# Designing a nanobody against a Bacillota Knr4/Smi1-like domain-containing protein

Target sequence: MVIDMNNISWKRVKPLQNSIEEFEKEQGLTIPNVLKELIQLHNGGRPSPNIFSTLSGKEVEMKALLSYNKQDIENIYKVIGYFKEQFNGKLLPFATEPSGDYFCLNLNNLSIVYWEHETNEISEVAKYGDSAYASFGLRNDES

Starting nanobody, numbered sequentially along the chain: EVQLVESGGGLVQAGGSLRLSCVASGITDDDYVMAWYRQPPGNERDWVATISNRYTSYADSVKGRFTVSRDNAKNTLYLQMNSLEPEDTATYYCWDNKRLIWGQGTLVTVSS

Structure prediction before any mutation:
Amino acid sequence: MVIDMNNISWKRVKPLQNSIEEFEKEQGLTIPNVLKELIQLHNGGRPSPNIFSTLSGKEVEMKALLSYNKQDIENIYKVIGYFKEQFNGKLLPFATEPSGDYFCLNLNNLSIVYWEHETNEISEVAKYGDSAYASFGLRNDES
Amino acid sequence: EVQLVESGGGLVQAGGSLRLSCVASGITDDDYVMAWYRQPPGNERDWVATISNRYTSYADSVKGRFTVSRDNAKNTLYLQMNSLEPEDTATYYCWDNKRLIWGQGTLVTVSS
């Protein structure tokens, strides 16, 4: 059974050059299946629509998924060390914002949060199970 | 040892159709992620479409014209290309996400 995900348009999708398992082993992390599928389908991709609202109503812009390829400019390997140190491994960045902010996945509950780099403020964007969750290309079910 | 072998490329007039095949030799899994990429002359390899056992996804430039599918029994990935345009001219490559391997490519030339 194959579901067509036409409601999100993706550009600049990059073939994986490094396995997700390699990243997991190197970083001591387990990537949730909901994000792993997005990486496998759309690694490094730029979505449209790309404007989201936090639960408090602030509009935030997604630029691109972080690539799992070490050779790509906007790759997860360049940023994961900061997030592991800063948030004790609880927040996994998965997408960039044009000004240097990040969309992250909360690894305890799978919620999507927005991290502001200048203020260090964290805003909730979507809870796991919300209808808006699928707008990010992330799945709301077990895999 | 797994290999990917593409076929079905050729010369076709604009507005025409072509079906590409990619046969994976070796063991196949029900939990797969495979894709088509294309490299236009003098350009980088561009994403065309991805299929897994759960999803399909397409680049905007091909949505509504191209269909990716897989025959699990034959371990074969297909790309049905309709309403072809000269901009679709490229070498088309099959790619396996799980094994990180490419096929050799098959050339599609769309004449105006």
């Amino acid at each position: 059974m194959v579901i067509d995900m036409n409601n999100i348009s993706w550009k600049r999708v990059k073939p994986l050059q490094n396995s997700i398992e390699e990243f997991e082993k190197e970083q001591g992390l387990t990537i949730p299946n909901v994000l792993k599928e997005l990486i496998q389908l759309h690694n490094g991709g730029r979505p449209s629509p790309n404007i989201f609202s936090t639960l408090s109503g602030k509009e935030v812009e997604m630029k691109a998924l972080l690539s799992y390829n070490k050779q790509d400019i906007e790759n997860i390997y360049k940023v994961i060390g900061y997030f592991k140190e800063q948030f004790n491994g609880k927040l996994l960045p998965f997408a960039t914002e044009p000004s240097g902010d990040y969309f992250c996945l909360n690894l305890n509950n799978l919620s999507i949060v927005y991290w502001e780099h200048e203020t260090n403020e964290i805003s909730e964007v979507a809870k796991y199970g919300d209808s808006a969750y699928a707008s990010f290309g992330l799945r709301n079910d077990e895999s | 040892e797994v290999q990917l072998v593409e076929s079905g490329g050729g010369l076709v007039q604009a507005g025409g159709s072509l079906r590409l095949s990619c046969v994976a030799s070796g063991i196949t899994d029900d939990d797969y992620v495979m894709a088509w990429y294309r490299q236009p002359p003098g350009n980088e390899r561009d994403w065309v479409a991805t299929i897994s056992n759960r999803y399909t996804s397409y680049a905007d430039s091909v949505k509504g014209r191209f269909t990716v599918s897989r025959d699990n029994a034959k371990n074969t990935l297909y790309l049905q290309m309709n309403s072809l345009e000269p901009e679709d001219t490229a070498t088309y490559y099959c790619w396996d996400n799980k094994r990180l391997i490419w096929g050799q490519g098959t050339l599609v030339t769309v004449s105006s």

All structures and binding outcomes described here are computed predictions, not laboratory measurements.

## Round 1: Asn97Leu and Leu100Phe

Q: What do Asn97Leu and Leu100Phe do in the binder's CDR3?

A: They give a far poorer predicted binder than the starting design. Originally, Asn97 rests against target Gln40, and Leu100 against target Leu16, Asn18 and Ser19. The variant cannot be placed reliably. Extra hydrophobic bulk may suit this partly polar surface badly, but neither replacement is tested alone.

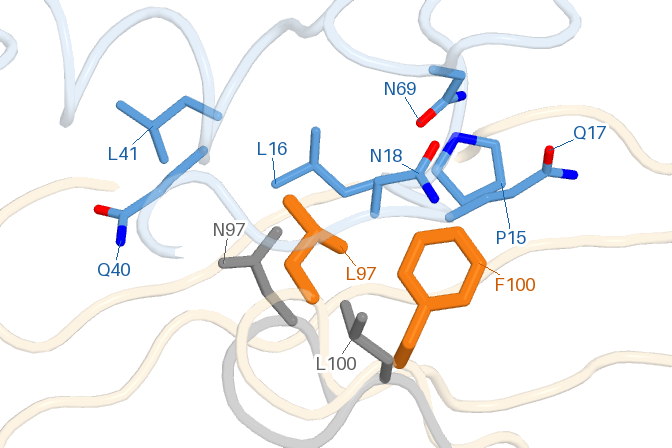
Asn97Leu and Leu100Phe overlaid on the earlier pose near target Leu16, Asn18 and Gln40, with old side chains gray, new ones orange and target residues blue. Here and below, any dashes link polar atoms that lie close in one sampled model; a bond that most other predictions lack is treated as absent in the text.

## Round 2: Ser57Thr and Leu100Asn

Q: How does the binder fare with Ser57Thr in CDR2 and Leu100Asn in CDR3?

A: It is a far poorer predicted binder, with no dependable pose. Ser57 normally hydrogen-bonds to target His42. Threonine's added methyl group might crowd that bond, while asparagine at 100 gives up a nonpolar surface facing target Leu16.

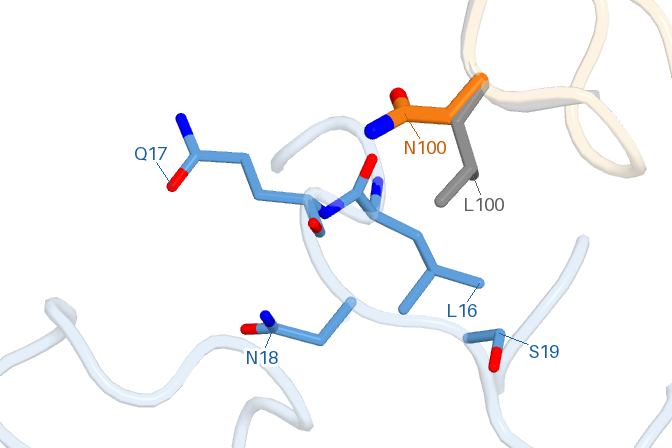
Leu100Asn overlaid on the earlier pose beside target Leu16, Asn18 and Ser19.

## Round 3: Ser57Ala and Leu100Gly

Q: What if the same binder positions shrink, through Ser57Ala and Leu100Gly?

A: The result is again a far poorer predicted binder whose placement is uncertain. Alanine lacks a hydroxyl for target His42, and glycine has no side chain to cover target Leu16. Either loss could matter.

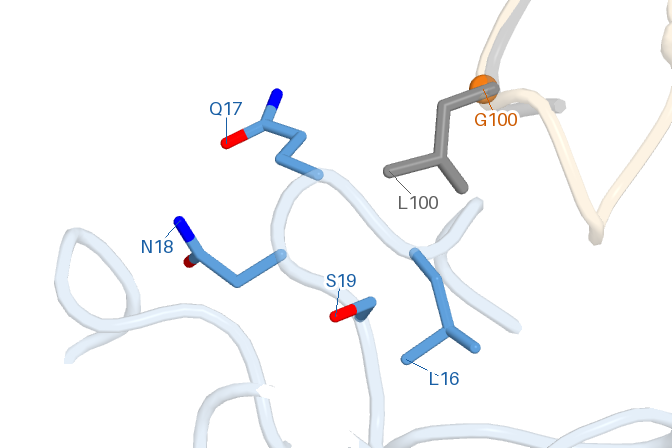
Leu100Gly overlaid on the earlier pose beside target Leu16 through Ser19.

## Round 4: Thr56His

Q: What follows from Thr56His alone in the binder's CDR2?

A: This variant is a poorer predicted binder. Thr56 lies against target Val2 and forms a backbone hydrogen bond with target Ile3. His56 only grazes Val2 and loses the bond, suggesting that its ring hinders the close approach of the backbones.

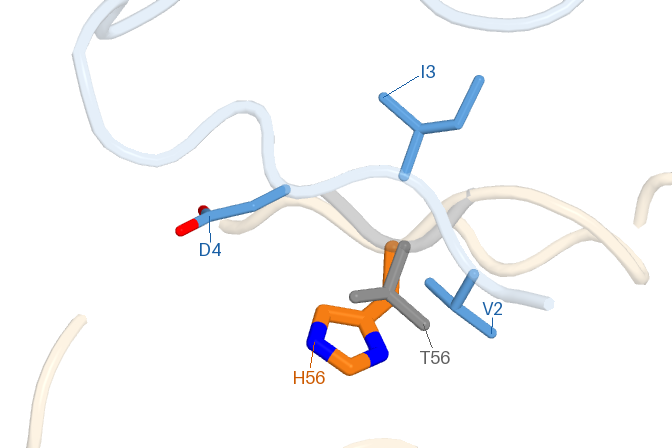
Thr56His with target Val2, Ile3 and Asp4.

## Round 5: Tyr55Lys and Ser57Tyr

Q: How do Tyr55Lys and Ser57Tyr, both in CDR2, affect the binder?

A: Together they make a far poorer predicted binder that finds no convincing pose. Tyr55 contacts target Ile3, Met5 and Leu41 and hydrogen-bonds to target Arg139. Lysine would bring positive charge to a hydrophobic patch beside an arginine, and tyrosine may be too large for position 57.

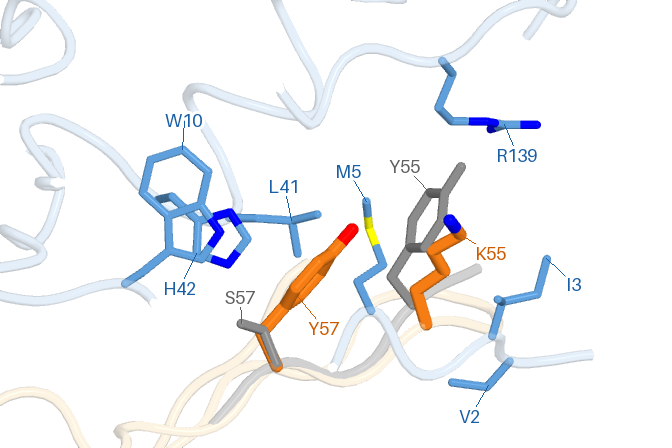
Tyr55Lys and Ser57Tyr overlaid on the earlier pose near target Met5, Leu41, His42 and Arg139.

## Round 6: Tyr55Ser and Asn97Tyr

Q: What happens when the binder takes Tyr55Ser with Asn97Tyr?

A: A far poorer predicted binder results, and its contacts cannot be assigned. Serine keeps a hydroxyl but probably cannot span target Ile3, Met5 and Leu41 as the ring does. Tyr97 may also crowd target Gln40.

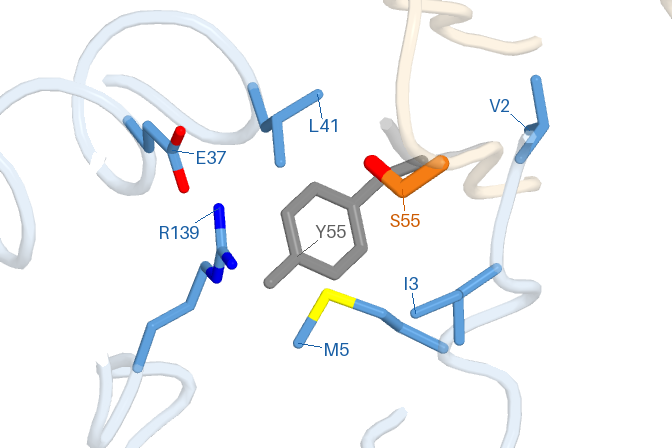
Tyr55Ser overlaid on the earlier pose among target Ile3, Met5, Leu41 and Arg139.

## Round 7: Arg54Tyr and Asn97Tyr

Q: And if Asn97Tyr comes with Arg54Tyr in the binder's CDR2?

A: This too is a far poorer predicted binder, without a trustworthy pose. Arg54 forms salt bridges with target Glu37 and Asp141, although it also sits near the positive target Arg139. Losing those attractions may outweigh any relief from repulsion, but Tyr97 could equally be responsible.

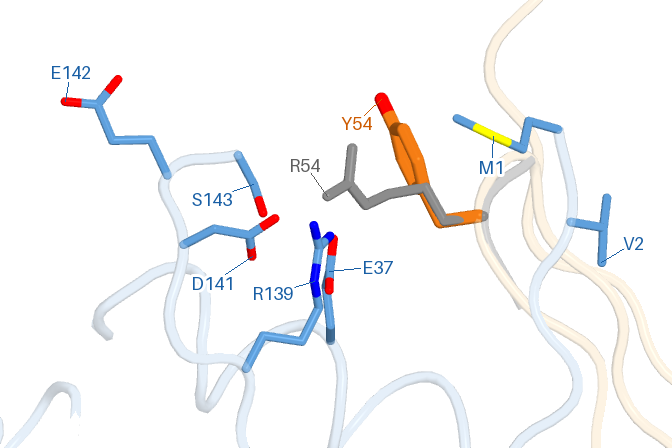
Arg54Tyr overlaid on the earlier pose near target Glu37, Arg139 and Asp141.

## Round 8: Ser57Phe

Q: What does Ser57Phe do to the binder by itself?

A: This single replacement yields a far poorer predicted binder with no settled placement. Phenylalanine's side chain cannot reproduce serine's hydrogen bond to target His42, and its ring probably needs more room than the site offers.

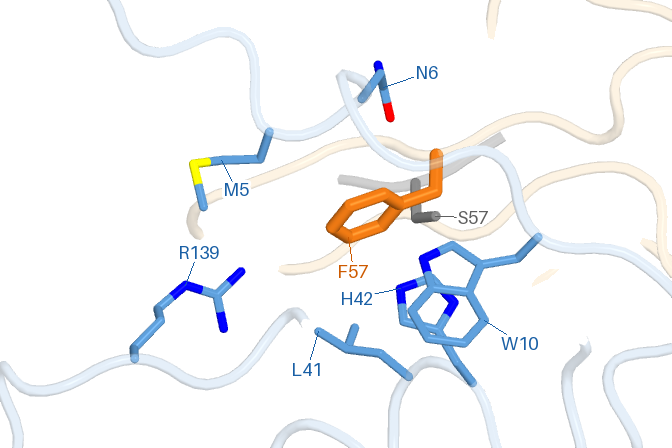
Ser57Phe with target Met5, Trp10, Leu41 and His42.

## Round 9: Tyr55Phe and Asn97Leu

Q: Where do Tyr55Phe and Asn97Leu leave the binder?

A: They leave it a far poorer predicted binder, again with an unreliable pose. Phe55 keeps the ring but lacks the hydroxyl that can bond to target Arg139, and Leu97 removes an amide beside target Gln40. Lost polarity at either site may contribute.

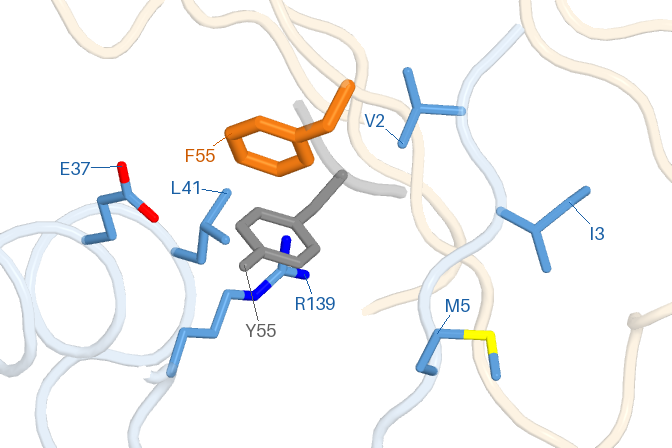
Tyr55Phe with target Ile3, Met5, Leu41 and Arg139.

## Round 10: Arg54Lys and Tyr55Phe

Q: What comes of the neighbouring binder replacements Arg54Lys and Tyr55Phe?

A: The pair produces a far poorer predicted binder, so the starting design remains the running best. Lys54 keeps the salt bridge to target Glu37 but loses the bridge to Asp141 and the backbone bond to Ile3. Phe55 meets target Glu37, Leu41 and Arg139, but gives up Ile3, Met5 and the hydrogen bond to Arg139. A new bond from binder Asn97 to the backbone of target Gln40 apparently cannot compensate.

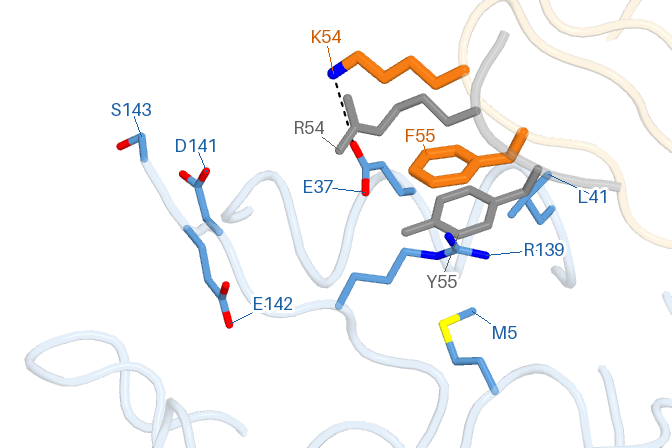
Arg54Lys and Tyr55Phe with target Glu37, Leu41, Arg139 and Asp141.

## Round 11: Thr56Ser and Asn97Thr

Q: How does the binder respond to Thr56Ser and Asn97Thr?

A: It becomes a better predicted binder, and both replacements enter the running best. Ser56 keeps the backbone bond to target Ile3 and adds backbone bonding to Met5, while binder Ile51 takes over the contact with target Val2. Position 97 trades target Gln40 for Leu16, and binder Leu100 gains target Gln17. The smaller serine may let the backbones pair more closely, though either replacement could account for the gain.

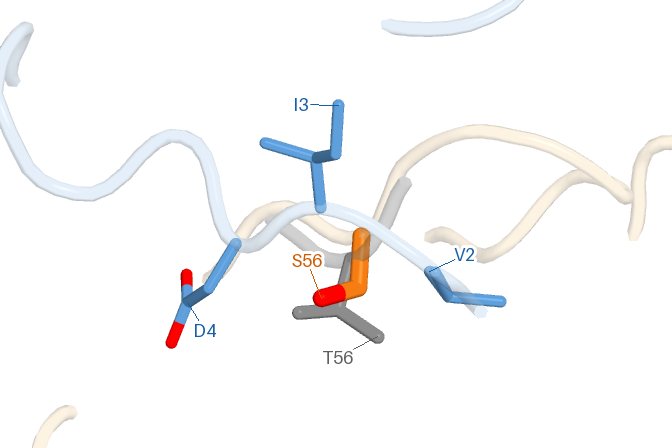
Thr56Ser with target Val2, Ile3 and Asp4.

## Round 12: Ile51Ala

Q: What is the effect of Ile51Ala in the binder's CDR2?

A: Compared with the new running best, this is a far poorer predicted binder. Ala51 no longer holds target Val2, and binder Ser56 loses its backbone bonds to target Ile3 and Met5. Binder Arg54 also approaches the like-charged target Arg139. Isoleucine's hydrophobic bulk seems to steady the target's N-terminal segment for backbone pairing.

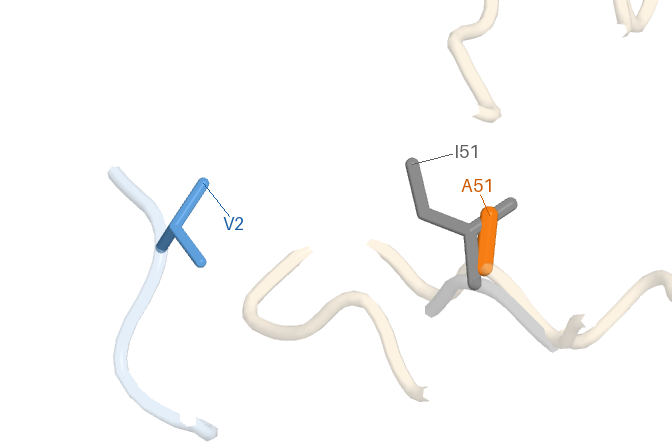
Ile51Ala beside target Val2.

## Round 13: Ser52Thr and Tyr58Met

Q: What changes with Ser52Thr and Tyr58Met in the binder's CDR2?

A: The variant is a better predicted binder and becomes the running best. Whereas Tyr58 only brushes target Asp4, Met58 lies against target Asn6 and makes a backbone hydrogen bond to it. Thr52 adds faint contacts with target Gln40 and Leu41. Elsewhere, binder Arg54 gains a salt bridge to target Asp141 and Trp95 reaches target Gln17, while Leu100 loses target Asn18. Flexible methionine may fit more easily than a ring, but its share is not isolated.

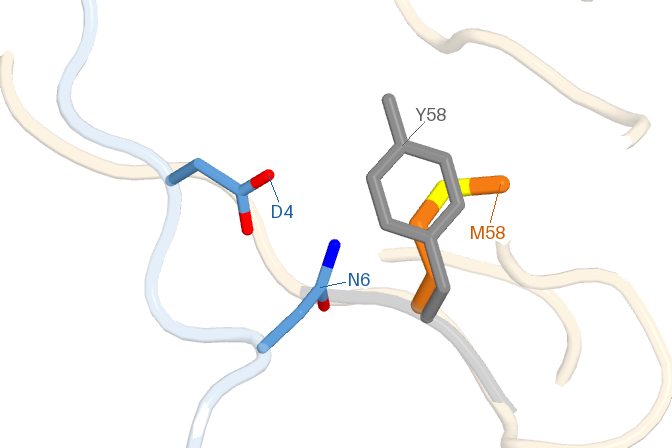
Tyr58Met with target Asp4 and Asn6.

## Round 14: Ser56Thr and Met58Tyr

Q: What if Ser56Thr and Met58Tyr restore the binder's original residues at these positions?

A: Reverting gives a far poorer predicted binder, so Ser56 and Met58 stay. Neither restored residue keeps a lasting contact, and their positions' bonds to target Ile3, Met5 and Asn6 disappear. Binder Ile51 also loses target Val2, and Trp95 loses target Gln17. This supports a role for pairing with the target's N-terminal segment, without separating the replacements.

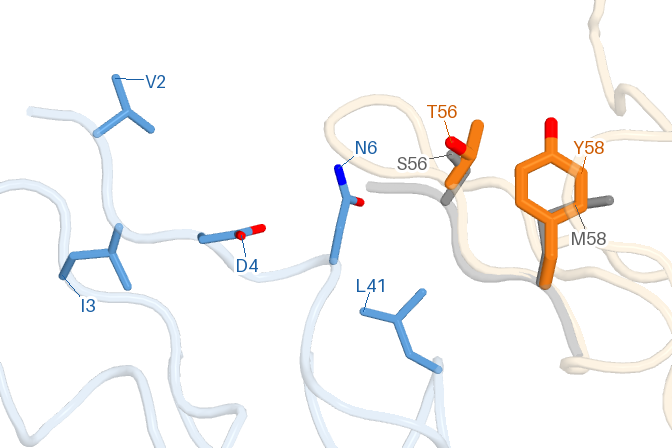
Ser56Thr and Met58Tyr with target Val2, Ile3, Asp4 and Asn6.

## Round 15: Trp95Leu

Q: How does Trp95Leu in the binder's CDR3 turn out?

A: A better predicted binder emerges and takes over as the running best. Trp95 touches target Pro15 and Gln17, whereas Leu95 keeps only Pro15. However, binder Leu100 gains target Leu16 and Asn18, and Thr52 settles against target Leu41, although Arg54 loses its bridge to target Asp141. The smaller hydrophobic side chain may let other residues seat more closely.

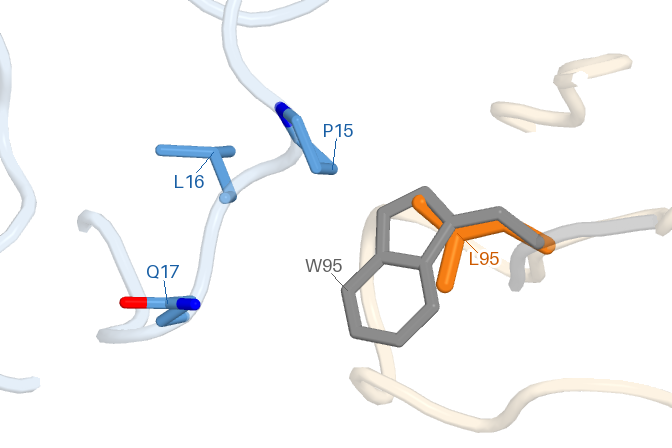
Trp95Leu with target Pro15, Leu16 and Gln17.

## Round 16: Thr97Ile

Q: What does Thr97Ile do in the same binder loop?

A: The variant is about as good a predicted binder as the running best, which keeps Thr97. Both branched side chains contact target Leu16, suggesting that threonine's hydroxyl is dispensable. Binder Arg54 regains its bridge to target Asp141 without an evident net benefit.

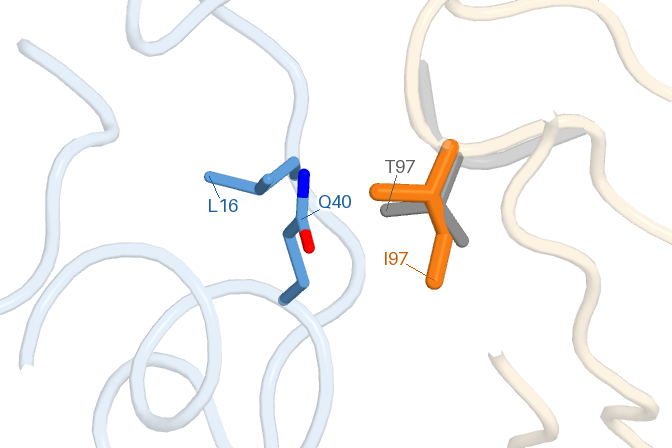
Thr97Ile with target Leu16 and Gln40.

## Round 17: Val33Met and Thr97Ala

Q: What results from Val33Met in the binder's CDR1 together with Thr97Ala?

A: The design is a far poorer predicted binder and is not carried forward. Its pose shifts: position 33 moves from target Gln40 to Glu37 and Leu41, and position 97 from target Leu16 to Leu41. Binder Tyr37, Trp47 and Thr52 lose target Pro15, Val13 and Leu41, respectively. New interactions, including a salt bridge from binder Glu44 to target Arg12, seem insufficient to compensate. Either size change could drive the shift.

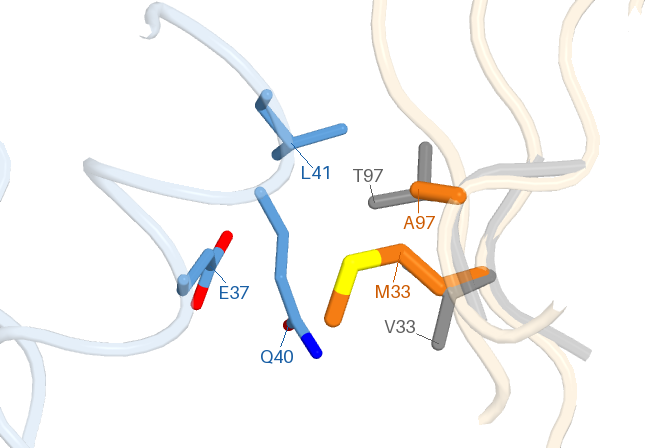
Val33Met and Thr97Ala near target Glu37, Gln40 and Leu41, with the old binder overlaid on the new pose.

## Round 18: Thr52Ala

Q: How does Thr52Ala in CDR2 affect the binder?

A: It makes a far poorer predicted binder, so Thr52 stays. Ala52 loses target Leu41 and merely skims target Val2, while binder Thr97 loses target Leu16. Threonine's contact with Leu41 may therefore help position CDR3 as well.

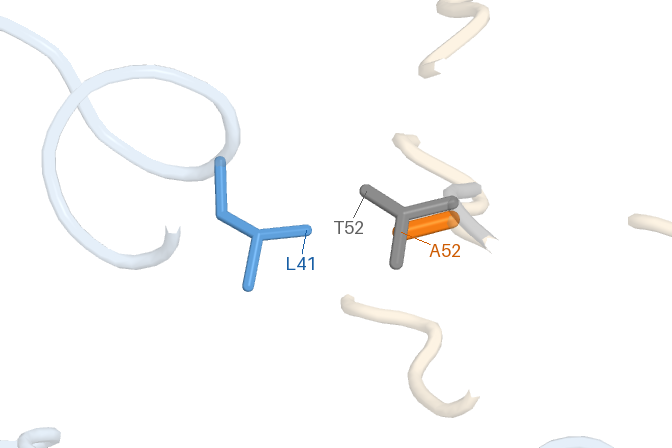
Thr52Ala beside target Leu41.

## The design with Ser52Thr, Thr56Ser, Tyr58Met, Trp95Leu and Asn97Thr

The overall best comes from round 15. It is a far better predicted binder than the starting design, and its interface is modelled with confidence.

Final sequence: EVQLVESGGGLVQAGGSLRLSCVASGITDDDYVMAWYRQPPGNERDWVATITNRYSSMADSVKGRFTVSRDNAKNTLYLQMNSLEPEDTATYYCLDTKRLIWGQGTLVTVSS

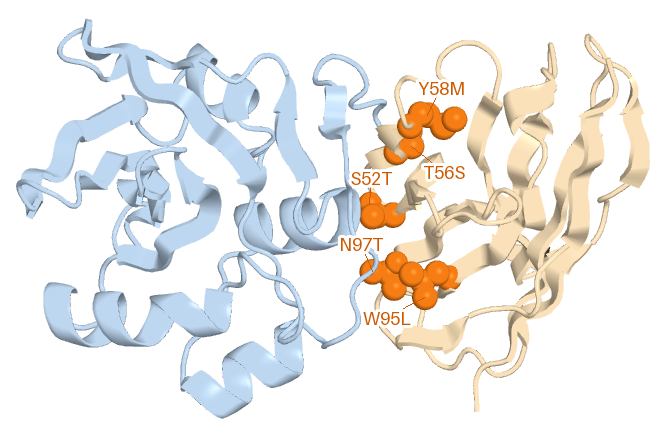
The whole final complex, with the target pale blue, the binder pale orange and side chains that differ from the start as orange spheres.

## What this target wants from a binder

The predictions favor a CDR2 whose backbone at Arg54, Ser56 and Met58 bonds to target Ile3, Met5 and Asn6. This goes with a small residue at 56, hydrophobic Ile51 against target Val2 and branched Thr52 against target Leu41. They also favor positive Arg54 beside target Glu37, aromatic Tyr55 across target Ile3, Met5 and Leu41, and small, polar Ser57 at target His42, although positions 54 and 55 are never changed alone.

In CDR3, the predictions favor medium-sized side chains: leucine at 95 on target Pro15, threonine or isoleucine at 97 on target Leu16, and leucine at 100 along target Leu16 through Ser19. Binder Val33 meets target Gln40. The unchanged framework contributes too, with Tyr37 and Trp102 on target Pro15, Trp47 on target Val13 and His42, Asp60 at target Ser9 and Lys11, and Lys63 at target Asn6.

The predictions argue against rings at binder positions 56 and 57, alanine at 51 or 52, and methionine at 33 combined with alanine at 97. More broadly, they disfavor replacements that pull CDR2 away from the target's N-terminal backbone.